User: This site sets a mixed chemical problem: greasy side chains (leucine, isoleucine, methionine, phenylalanine) lie among acids, lysines, histidines and small polar groups, so a binder has to cover the first without stranding the second. The target is the BLUF domain-containing protein from Paraglaciecola, and the binder is a 92-residue minibinder.

Target sequence: MYQLIYVSDKVNTFVPSDMDSILCKARENNEKYGITGLLVELPQHFIQIIEGKQDDVEFAYKLISKDTRHHNLRVILATTTKTREMEAWAMGFSKDLDRSELNDALHILNSFSEKQKFSDIHGQSLKMLLKSLSPE

Starting binder sequence: QNHYTRKEQLRKSVEYVGIVDKADVEIDRLEAALASGTGGTPAQIQARIDLLEQIIAIQKAIVIGWNNGEKLDADEAIAKIKALQAKVKALQ

Modelled complex:
């Protein structure tokens, strides 16, 4: 399976009702292309892991990148796995982050953005956080 | 099996992000010192860089191994990180 983790910035005009529309559109497209994963909403960002066959993940990412409700997309991790790891979700929205999990996510993201230095540790730590948020 | 729960693994991985970031800043300083011929002999400066790079490599390997469900001796790897950190401090 191919996995892609990206971060994006919310547009300045983003409102809470946009989230429902994003989730609805994401579920439709991801079910169609066999994409599983997790979307996490932060105060100023989105984090998403998407998983599936490589061509399908790449196509889904292209569709996601055209969505005008976010911008400045950055791929943090692109990797392969032997088996599907995100089978519990077609695509979800998680507001269940506790304060510690939110702080960990922001720490990883701020460090990555400020350094501009591409290191596997940022993507790997973020993957560990996202997996901890998924049902087993 | 290993001593680390998933929550402990996550906490360690976030700690390692911070350590790697600090190490990368120091490597940048040392590489500039190599280029300018300052801050010690080239061999001494390169030795510091090499130790920092070894620390980074072990920390990445721990987190990757945990993410992949690999069986690794995390205690041995962490002990090696601590020994390397002491060597870096001794070279300053």

How does the starting design meet the site?

Reply: With two helices. On binder helix 1, Leu10 covers target Met128 and Leu129, Val14 touches Asp104 and His107, Val17 and Val20 reach Ile121, and Asp21 hydrogen-bonds to Ser111 and His122. On helix 2, Lys60 and Val63 lie over Ile121, Trp66 covers Met128, and Asn67 hydrogen-bonds to Gln124. All of this is modelled: nothing here has been tested at the bench, and both the structures and the verdicts on each change are computed.

User: Take Val17Ala/Val20Ser/Asn67Asp first, two changes on helix 1 and one on helix 2. How does that mutant fare?

Reply: It suffers a large predicted loss, so the starting design remains the working design. Val17 had covered target Ile121 and His122, and Val20 had covered Ile121. Asn67 had bonded to Gln124, through both its side chain and its backbone, while its own backbone bonded to Lys131. The mutant has no reliable modelled placement, so its new contacts can't be read. Less greasy surface over Ile121 may contribute, but the three changes can't be separated.

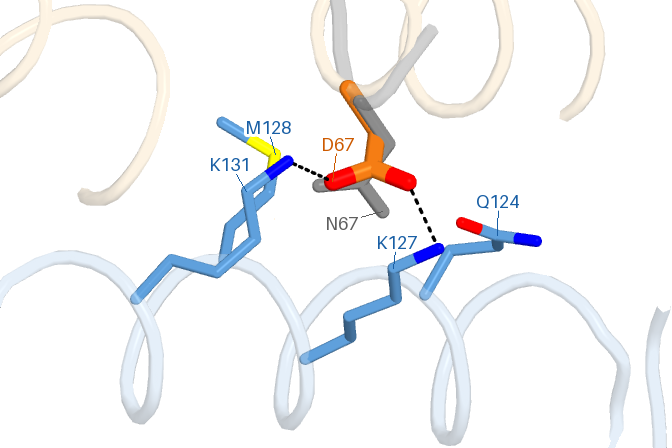
Asn67Asp, with the old side chain gray, the new one orange and target residues Gln124, Lys127, Met128 and Lys131 blue. The close-ups each come from a single predicted structure, whose polar contacts are dashed; some don't hold up in repeat predictions, and the text doesn't count them.

User: What about Lys60Leu, on helix 2?

Reply: This one brings a predicted gain, and Leu60 is carried forward. Lys60 rested against target Ile121; Leu60 touches both Ile121 and Asp120. A likely reason is that an uncharged, greasy side chain suits Ile121 better than lysine does. Elsewhere, binder Tyr16 now meets Ile121, and Asp21 and Asp24 form salt bridges with target Lys115.

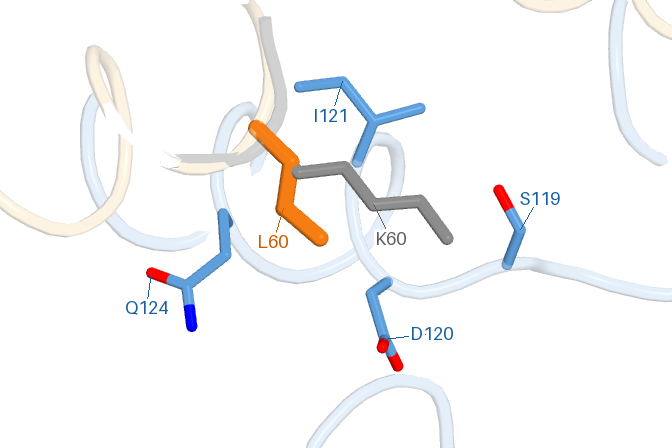
Lys60Leu beside target residues Ser119, Asp120, Ile121 and Gln124.

User: Now Ser13Tyr, in the middle of the helix 1 face. Does a large aromatic fit there?

Reply: The calculation strongly disfavors it, and Ser13 stays. Serine hydrogen-bonds to target Ser125. Tyrosine keeps that bond and adds Met128, while Arg6 and Lys7 also pick up contacts. In exchange, Gln9 loses Met128, and both Tyr16 and Val17 lose Ile121. The extra bulk probably disturbs its neighbors.

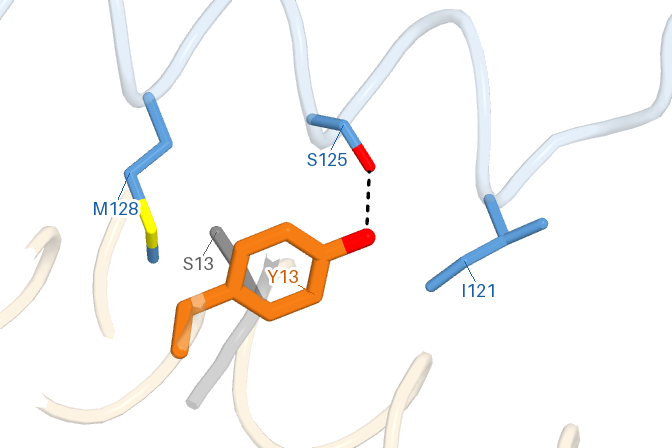
Ser13Tyr near target residues Ile121, Ser125 and Met128.

User: Val17Leu adds just one carbon on helix 1. What is the result?

Reply: Predicted affinity decreases sharply, so Val17 is kept. Valine touches target Ile121 and His122; leucine holds both and adds Ile108 and Ser111. Yet Ser13 loses its hydrogen bond to Ser125, and Tyr16 loses Ile121. Perhaps the larger side chain is a poor fit here, though the contacts alone don't account for so large a drop.

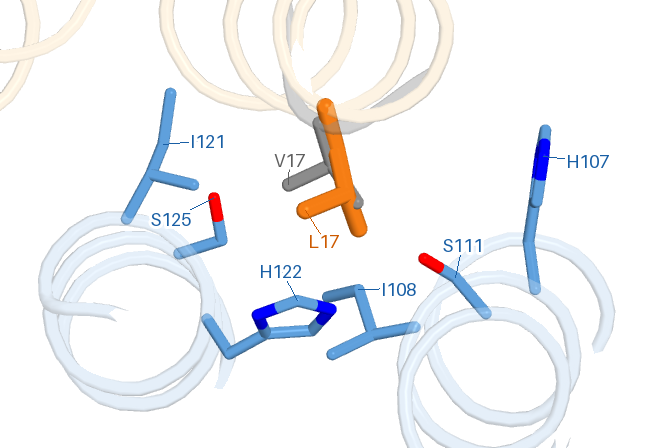
Val17Leu among target residues His107, Ile108, Ser111, Ile121, His122 and Ser125.

User: And Val63Asn, which puts a polar side chain on helix 2?

Reply: It underperforms badly in silico, and Val63 remains. Valine bridges target Ile121 and Gln124. Asparagine keeps Gln124 and gains a hydrogen bond to Ser125, but gives up Ile121. Tyr16 also loses Ile121, and Val17 loses His122. The new polar bond apparently doesn't repay the lost greasy contact.

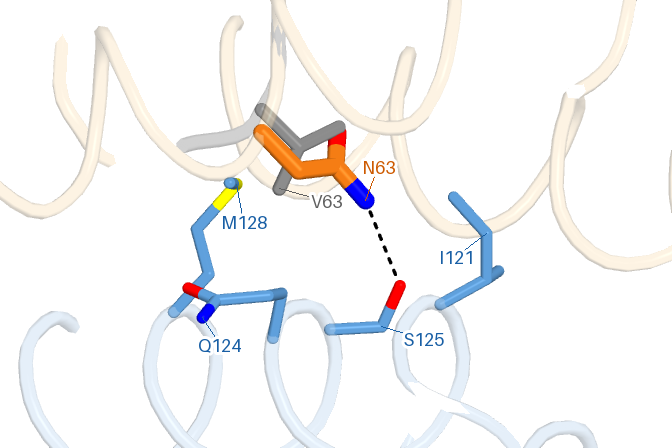
Val63Asn with target residues Ile121, Gln124, Ser125 and Met128.

User: Next is Leu10Ile/Gly18Ser/Leu60Phe: two changes on helix 1, one on helix 2. Better or worse?

Reply: Much worse, by prediction, and none of the three is adopted. Ile10 still covers target Met128 and Leu129, as Leu10 did. Ser18 gains a hydrogen bond to His107, where Gly18 made only slight contact. Phe60 keeps Asp120 and Ile121 and adds Ser119. The one listed loss is the salt bridge between Asp21 and Lys115, which hardly explains the size of the drop, and no single change can be blamed.

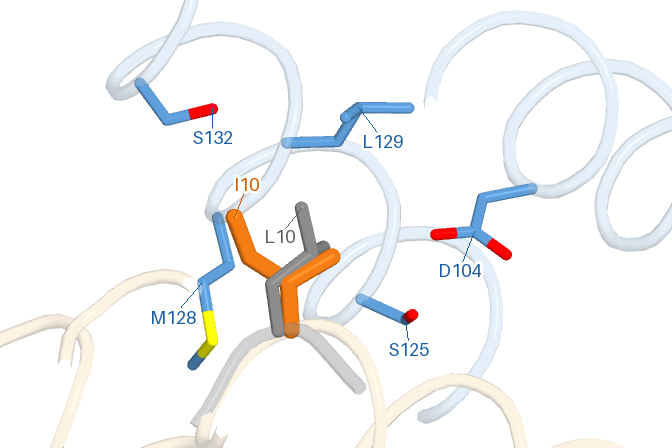
Leu10Ile near target residues Asp104, Ser125, Met128, Leu129 and Ser132.

User: Leu10Gln alone, then, near the start of helix 1?

Reply: A large predicted loss again, and Leu10 stays. Leucine covers target Met128 and Leu129. The glutamine mutant yields no dependable placement, so its contacts are unknown. A polar amide is probably a poor match for those two greasy side chains.

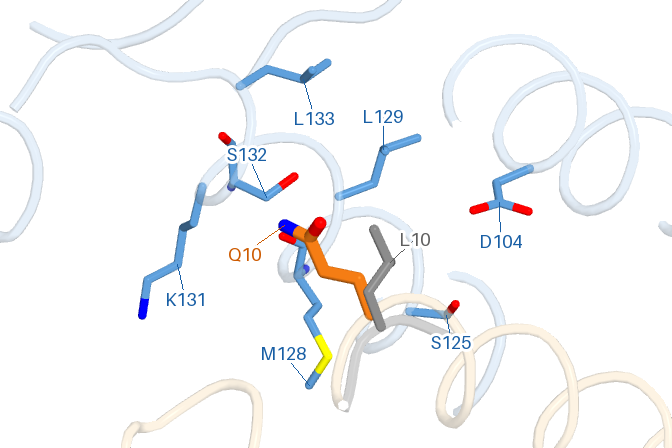
Leu10Gln laid onto the earlier design's pose, with target residues Asp104, Ser125, Met128, Leu129, Lys131, Ser132 and Leu133.

User: Consider Arg11Glu/Val14Leu/Val17Gly, all on helix 1. How does that combination rank?

Reply: Far below the working design, which is unchanged. There, Arg11 forms a salt bridge with target Asp104 and a hydrogen bond to Ser100, Val14 touches Asp104 and His107, and Val17 covers Ile121 and His122. The model can't place this mutant with confidence. Glutamate would bring a negative charge toward Asp104, a plausible source of trouble, but the changes were made together and the cause stays open.

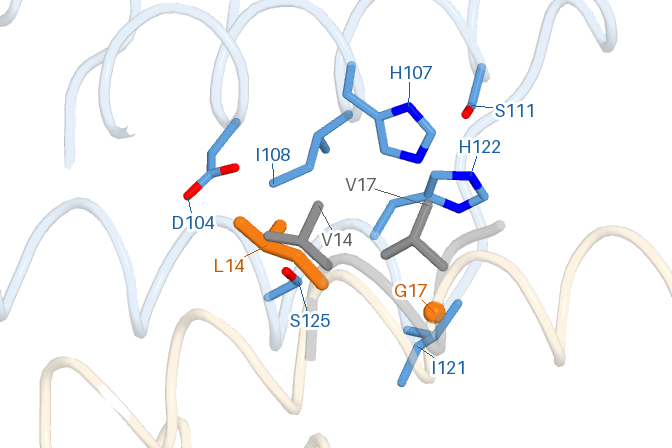
Val14Leu and Val17Gly laid onto the earlier design's pose, with target residues Asp104, His107, Ile108, Ser111, Ile121, His122 and Ser125.

User: Asn67His, on helix 2: can a ring replace the amide?

Reply: Not according to the calculation, which disfavors it heavily; Asn67 is retained. Asparagine's side chain hydrogen-bonds to the side chain and backbone of target Gln124 and lies against Lys127 and Met128. With histidine the predicted placement is too uncertain to read. Histidine's different shape probably can't reproduce the amide's pairing.

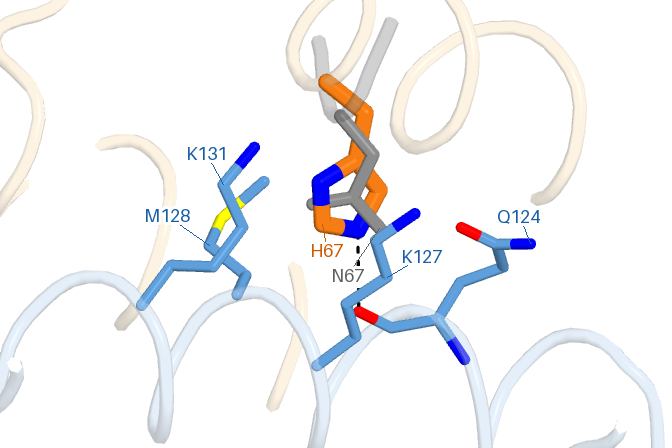
Asn67His beside target residues Gln124, Lys127, Met128 and Lys131.

User: Does the longer amide do any better, in Asp24Ser/Trp66Phe/Asn67Gln?

Reply: That mutant also shows a large predicted loss, and the working design stands. Gln67 keeps the contacts with target Gln124, Lys127 and Met128, but its backbone no longer bonds to Lys131. Phe66 still covers Met128, as Trp66 did. Ser24 touches Phe118 but can't replace Asp24's salt bridge with Lys115, and Asp21 loses its own bridge there too. Weaker charge pairing with Lys115 may matter, though the joint test doesn't isolate it.

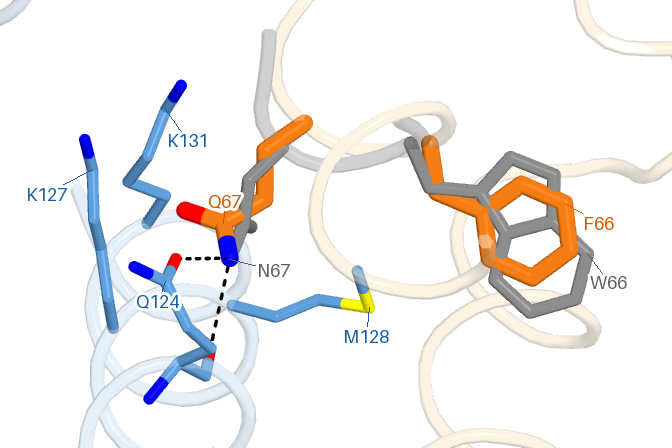
Asn67Gln and Trp66Phe near target residues Gln124, Lys127, Met128 and Lys131.

User: What happens with Arg11His/Val17Thr/Asp24Glu on helix 1?

Reply: Predicted affinity decreases, a plain loss rather than a drastic one, and nothing is carried forward. His11 has only slight contact with target Asp104, where Arg11 had a salt bridge, and the bond to Ser100 is gone. Thr17 still meets Ile121 and His122, and Glu24 keeps the bridge to Lys115. Lys7 gains a salt bridge with Asp98. Losing arginine's charge pairing is the clearest candidate, but not an isolated cause.

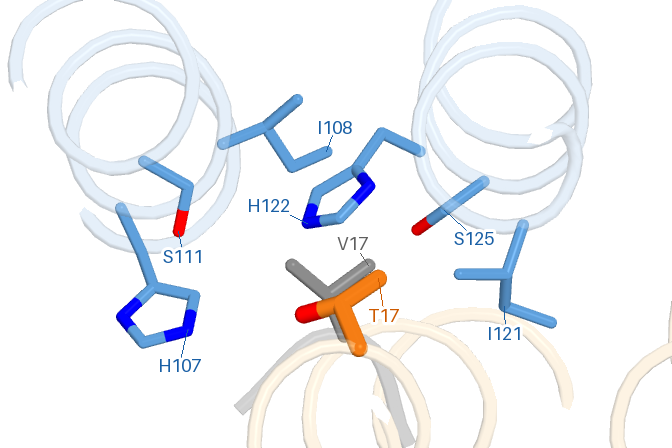
Val17Thr among target residues His107, Ile108, Ser111, Ile121, His122 and Ser125.

User: Leu60Tyr offers a ring and a hydroxyl on helix 2. Does position 60 accept them?

Reply: The mutant underperforms in silico by a plain margin, so Leu60 stays. Tyrosine retains target Asp120 and Ile121 and even adds a hydrogen bond to Asp120. Tyr16 loses Ile121 while Ser13 gains Met128. These contacts don't really explain the result; the greater size and polarity may cost more than the new bond returns.

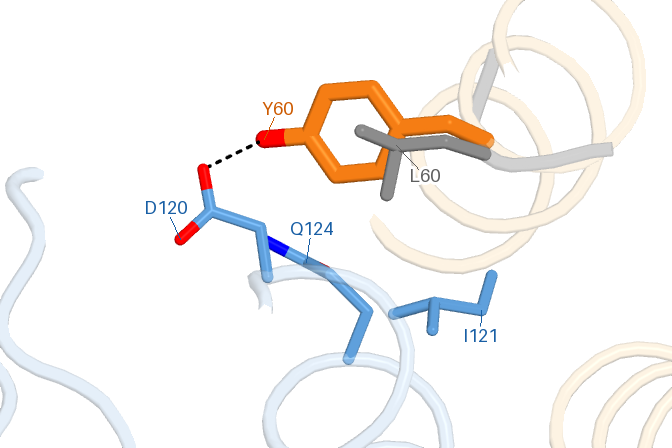
Leu60Tyr with target residues Asp120, Ile121 and Gln124.

User: Val63Arg, then: a long, charged side chain on helix 2?

Reply: Strongly disfavored by the calculation; Val63 is kept. Arginine holds target Ile121 and Gln124, adds Met128 and hydrogen-bonds to Ser125. But the whole binder shifts, and Gln9, Ser13 and Tyr16 lose contacts with Met128, Ser125 and Ile121 respectively. The site probably has little room for such a large, charged group at this position.

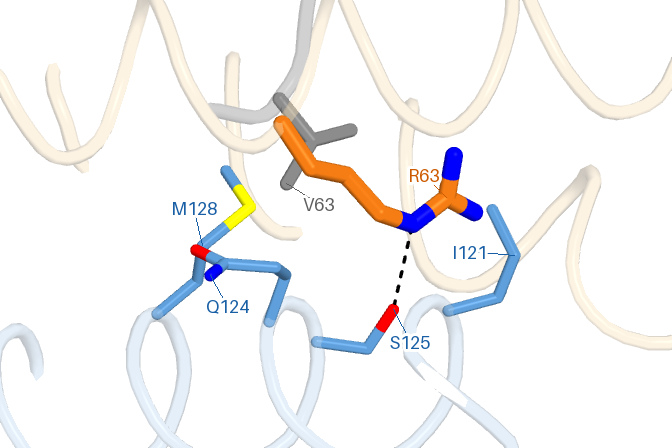
Val63Arg near target residues Ile121, Gln124, Ser125 and Met128.

User: How about Arg11Leu/Val14Tyr/Val63Met, spread over both helices?

Reply: Another large predicted loss, with no change adopted. Leu11 gives up Arg11's salt bridge with target Asp104 and its bond to Ser100. Tyr14 hydrogen-bonds to Asp104 and reaches Ile108, but no longer touches His107. Met63 keeps Ile121 and Gln124 and adds Ser125. Gln9 loses Met128, and Tyr16 loses Ile121. The missing positive charge near Asp104 may hurt, but the shares can't be divided.

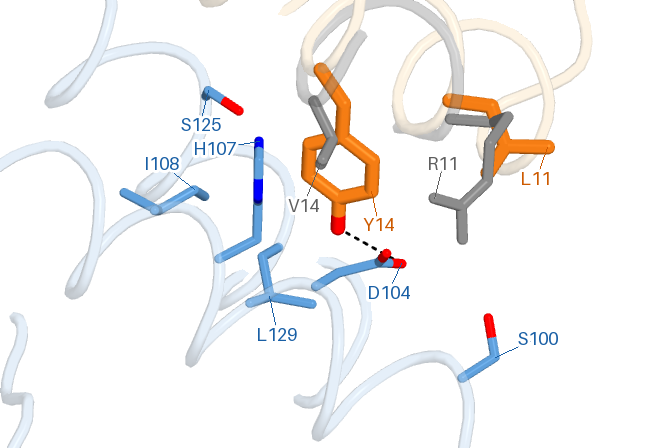
Val14Tyr and Arg11Leu beside target residues Ser100, Asp104, His107, Ile108, Ser125 and Leu129.

User: If greasy is good at position 63, what does Val63Phe do?

Reply: It brings a large predicted loss, and valine stays. Phenylalanine touches the same target residues, Ile121 and Gln124. Ser13 gains Met128, while Tyr16 loses Ile121. That is a small difference for so large a drop; excess size is a reasonable guess, not something the contacts prove.

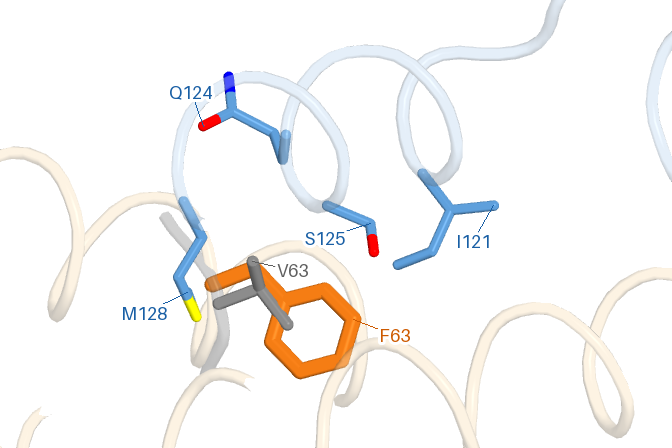
Val63Phe with target residues Ile121, Gln124, Ser125 and Met128.

User: Now Leu10Phe/Val14Lys/Asp21Tyr, three changes along helix 1. Where does that land?

Reply: It outperforms the working design in silico, a plain gain, and all three changes are carried forward. The binder shifts. Phe10 leaves target Met128 and Leu129 for Leu97, Glu101, Ala105, Ser132 and Leu133. Lys14 forms a salt bridge with Asp104 and touches Glu101. Tyr21 gives up Asp21's bridge to Lys115 but hydrogen-bonds to His107 and covers Ile108, Ser111 and Phe112. Arg6 now bonds to the backbone of Ser134, while Ser13 loses Ser125. Better-matched charge and more aromatic surface probably help, but no one change earns the credit.

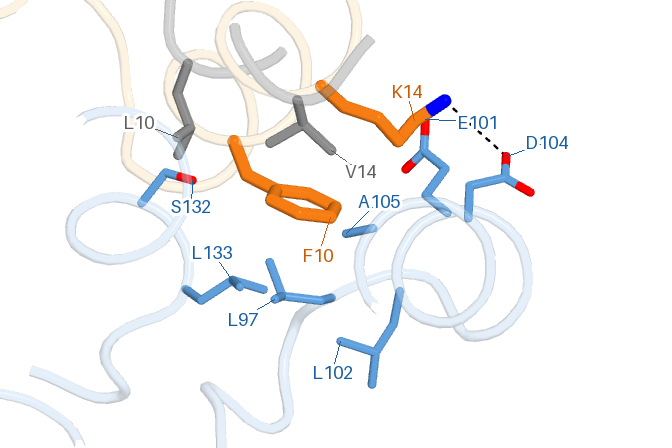
Leu10Phe and Val14Lys, with the old binder laid onto the new pose and target residues Leu97, Glu101, Leu102, Asp104, Ala105, Ser132 and Leu133.

User: In that new pose, can methionine stand in for the ring, as Phe10Met?

Reply: No, the predicted loss is large, and Phe10 stays. Phenylalanine touches target Leu97, Glu101, Ala105, Ser132 and Leu133; the methionine mutant has no trustworthy placement to compare. Methionine is greasy too, so the aromatic ring itself may be what counts.

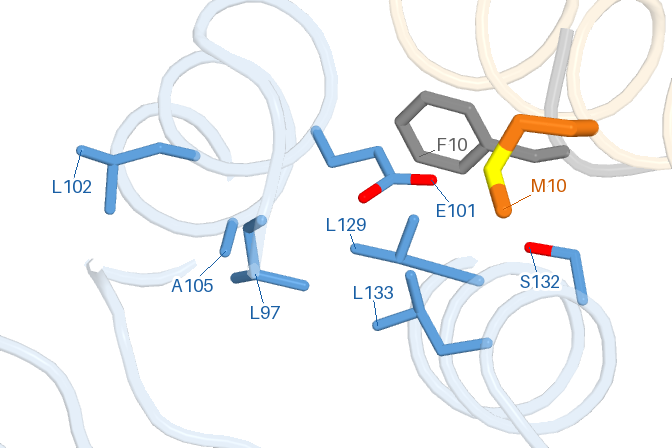
Phe10Met near target residues Leu97, Glu101, Leu102, Ala105, Leu129, Ser132 and Leu133.

User: Which design stands at the end?

Reply: The one carrying Lys60Leu and Leu10Phe/Val14Lys/Asp21Tyr, with a plain predicted gain over the start.

Final binder sequence: QNHYTRKEQFRKSKEYVGIVYKADVEIDRLEAALASGTGGTPAQIQARIDLLEQIIAIQLAIVIGWNNGEKLDADEAIAKIKALQAKVKALQ

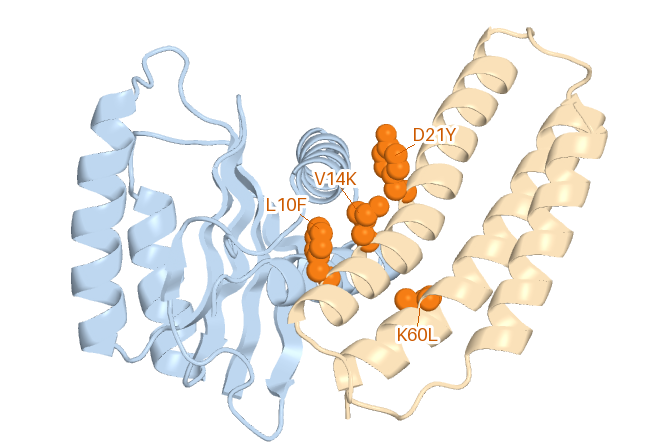
The whole final complex, target pale blue and binder pale orange, with the side chains that differ from the start as orange spheres.

User: So what does this target want from a binder?

Reply: The predictions favor a greasy center with charges matched around it. On helix 2, position 60 favors leucine over lysine or tyrosine, beside target Ile121. Position 63 favors compact valine: asparagine, arginine and phenylalanine each fail alone. Position 67 favors asparagine, which pairs with Gln124; histidine fails alone, aspartate and glutamine only in combinations.

On helix 1, valine is the best choice tried at position 17. Leucine fails alone, while alanine, glycine and threonine appear only in losing combinations. Position 13 favors serine over tyrosine. Position 10 favors a greasy side chain, and in the final pose phenylalanine over methionine, against Leu97, Ala105 and Leu133.

Around that center, the target's acids seem to call for positive partners: Lys14 meets Asp104, and Arg11 now pairs with Glu101. Every replacement of Arg11 sits in a losing combination, so its own worth is likely but unproven. Lys115 is met by Asp24 and Asp28, and Tyr21 suits the patch from His107 to Phe112, though its gain came jointly with two others. What to avoid is extra bulk at positions 13, 17 and 63, and polar groups over Ile121 or Met128, even when they add a hydrogen bond. Most of these tests preceded the shift in pose, so they are weaker guides to the final one.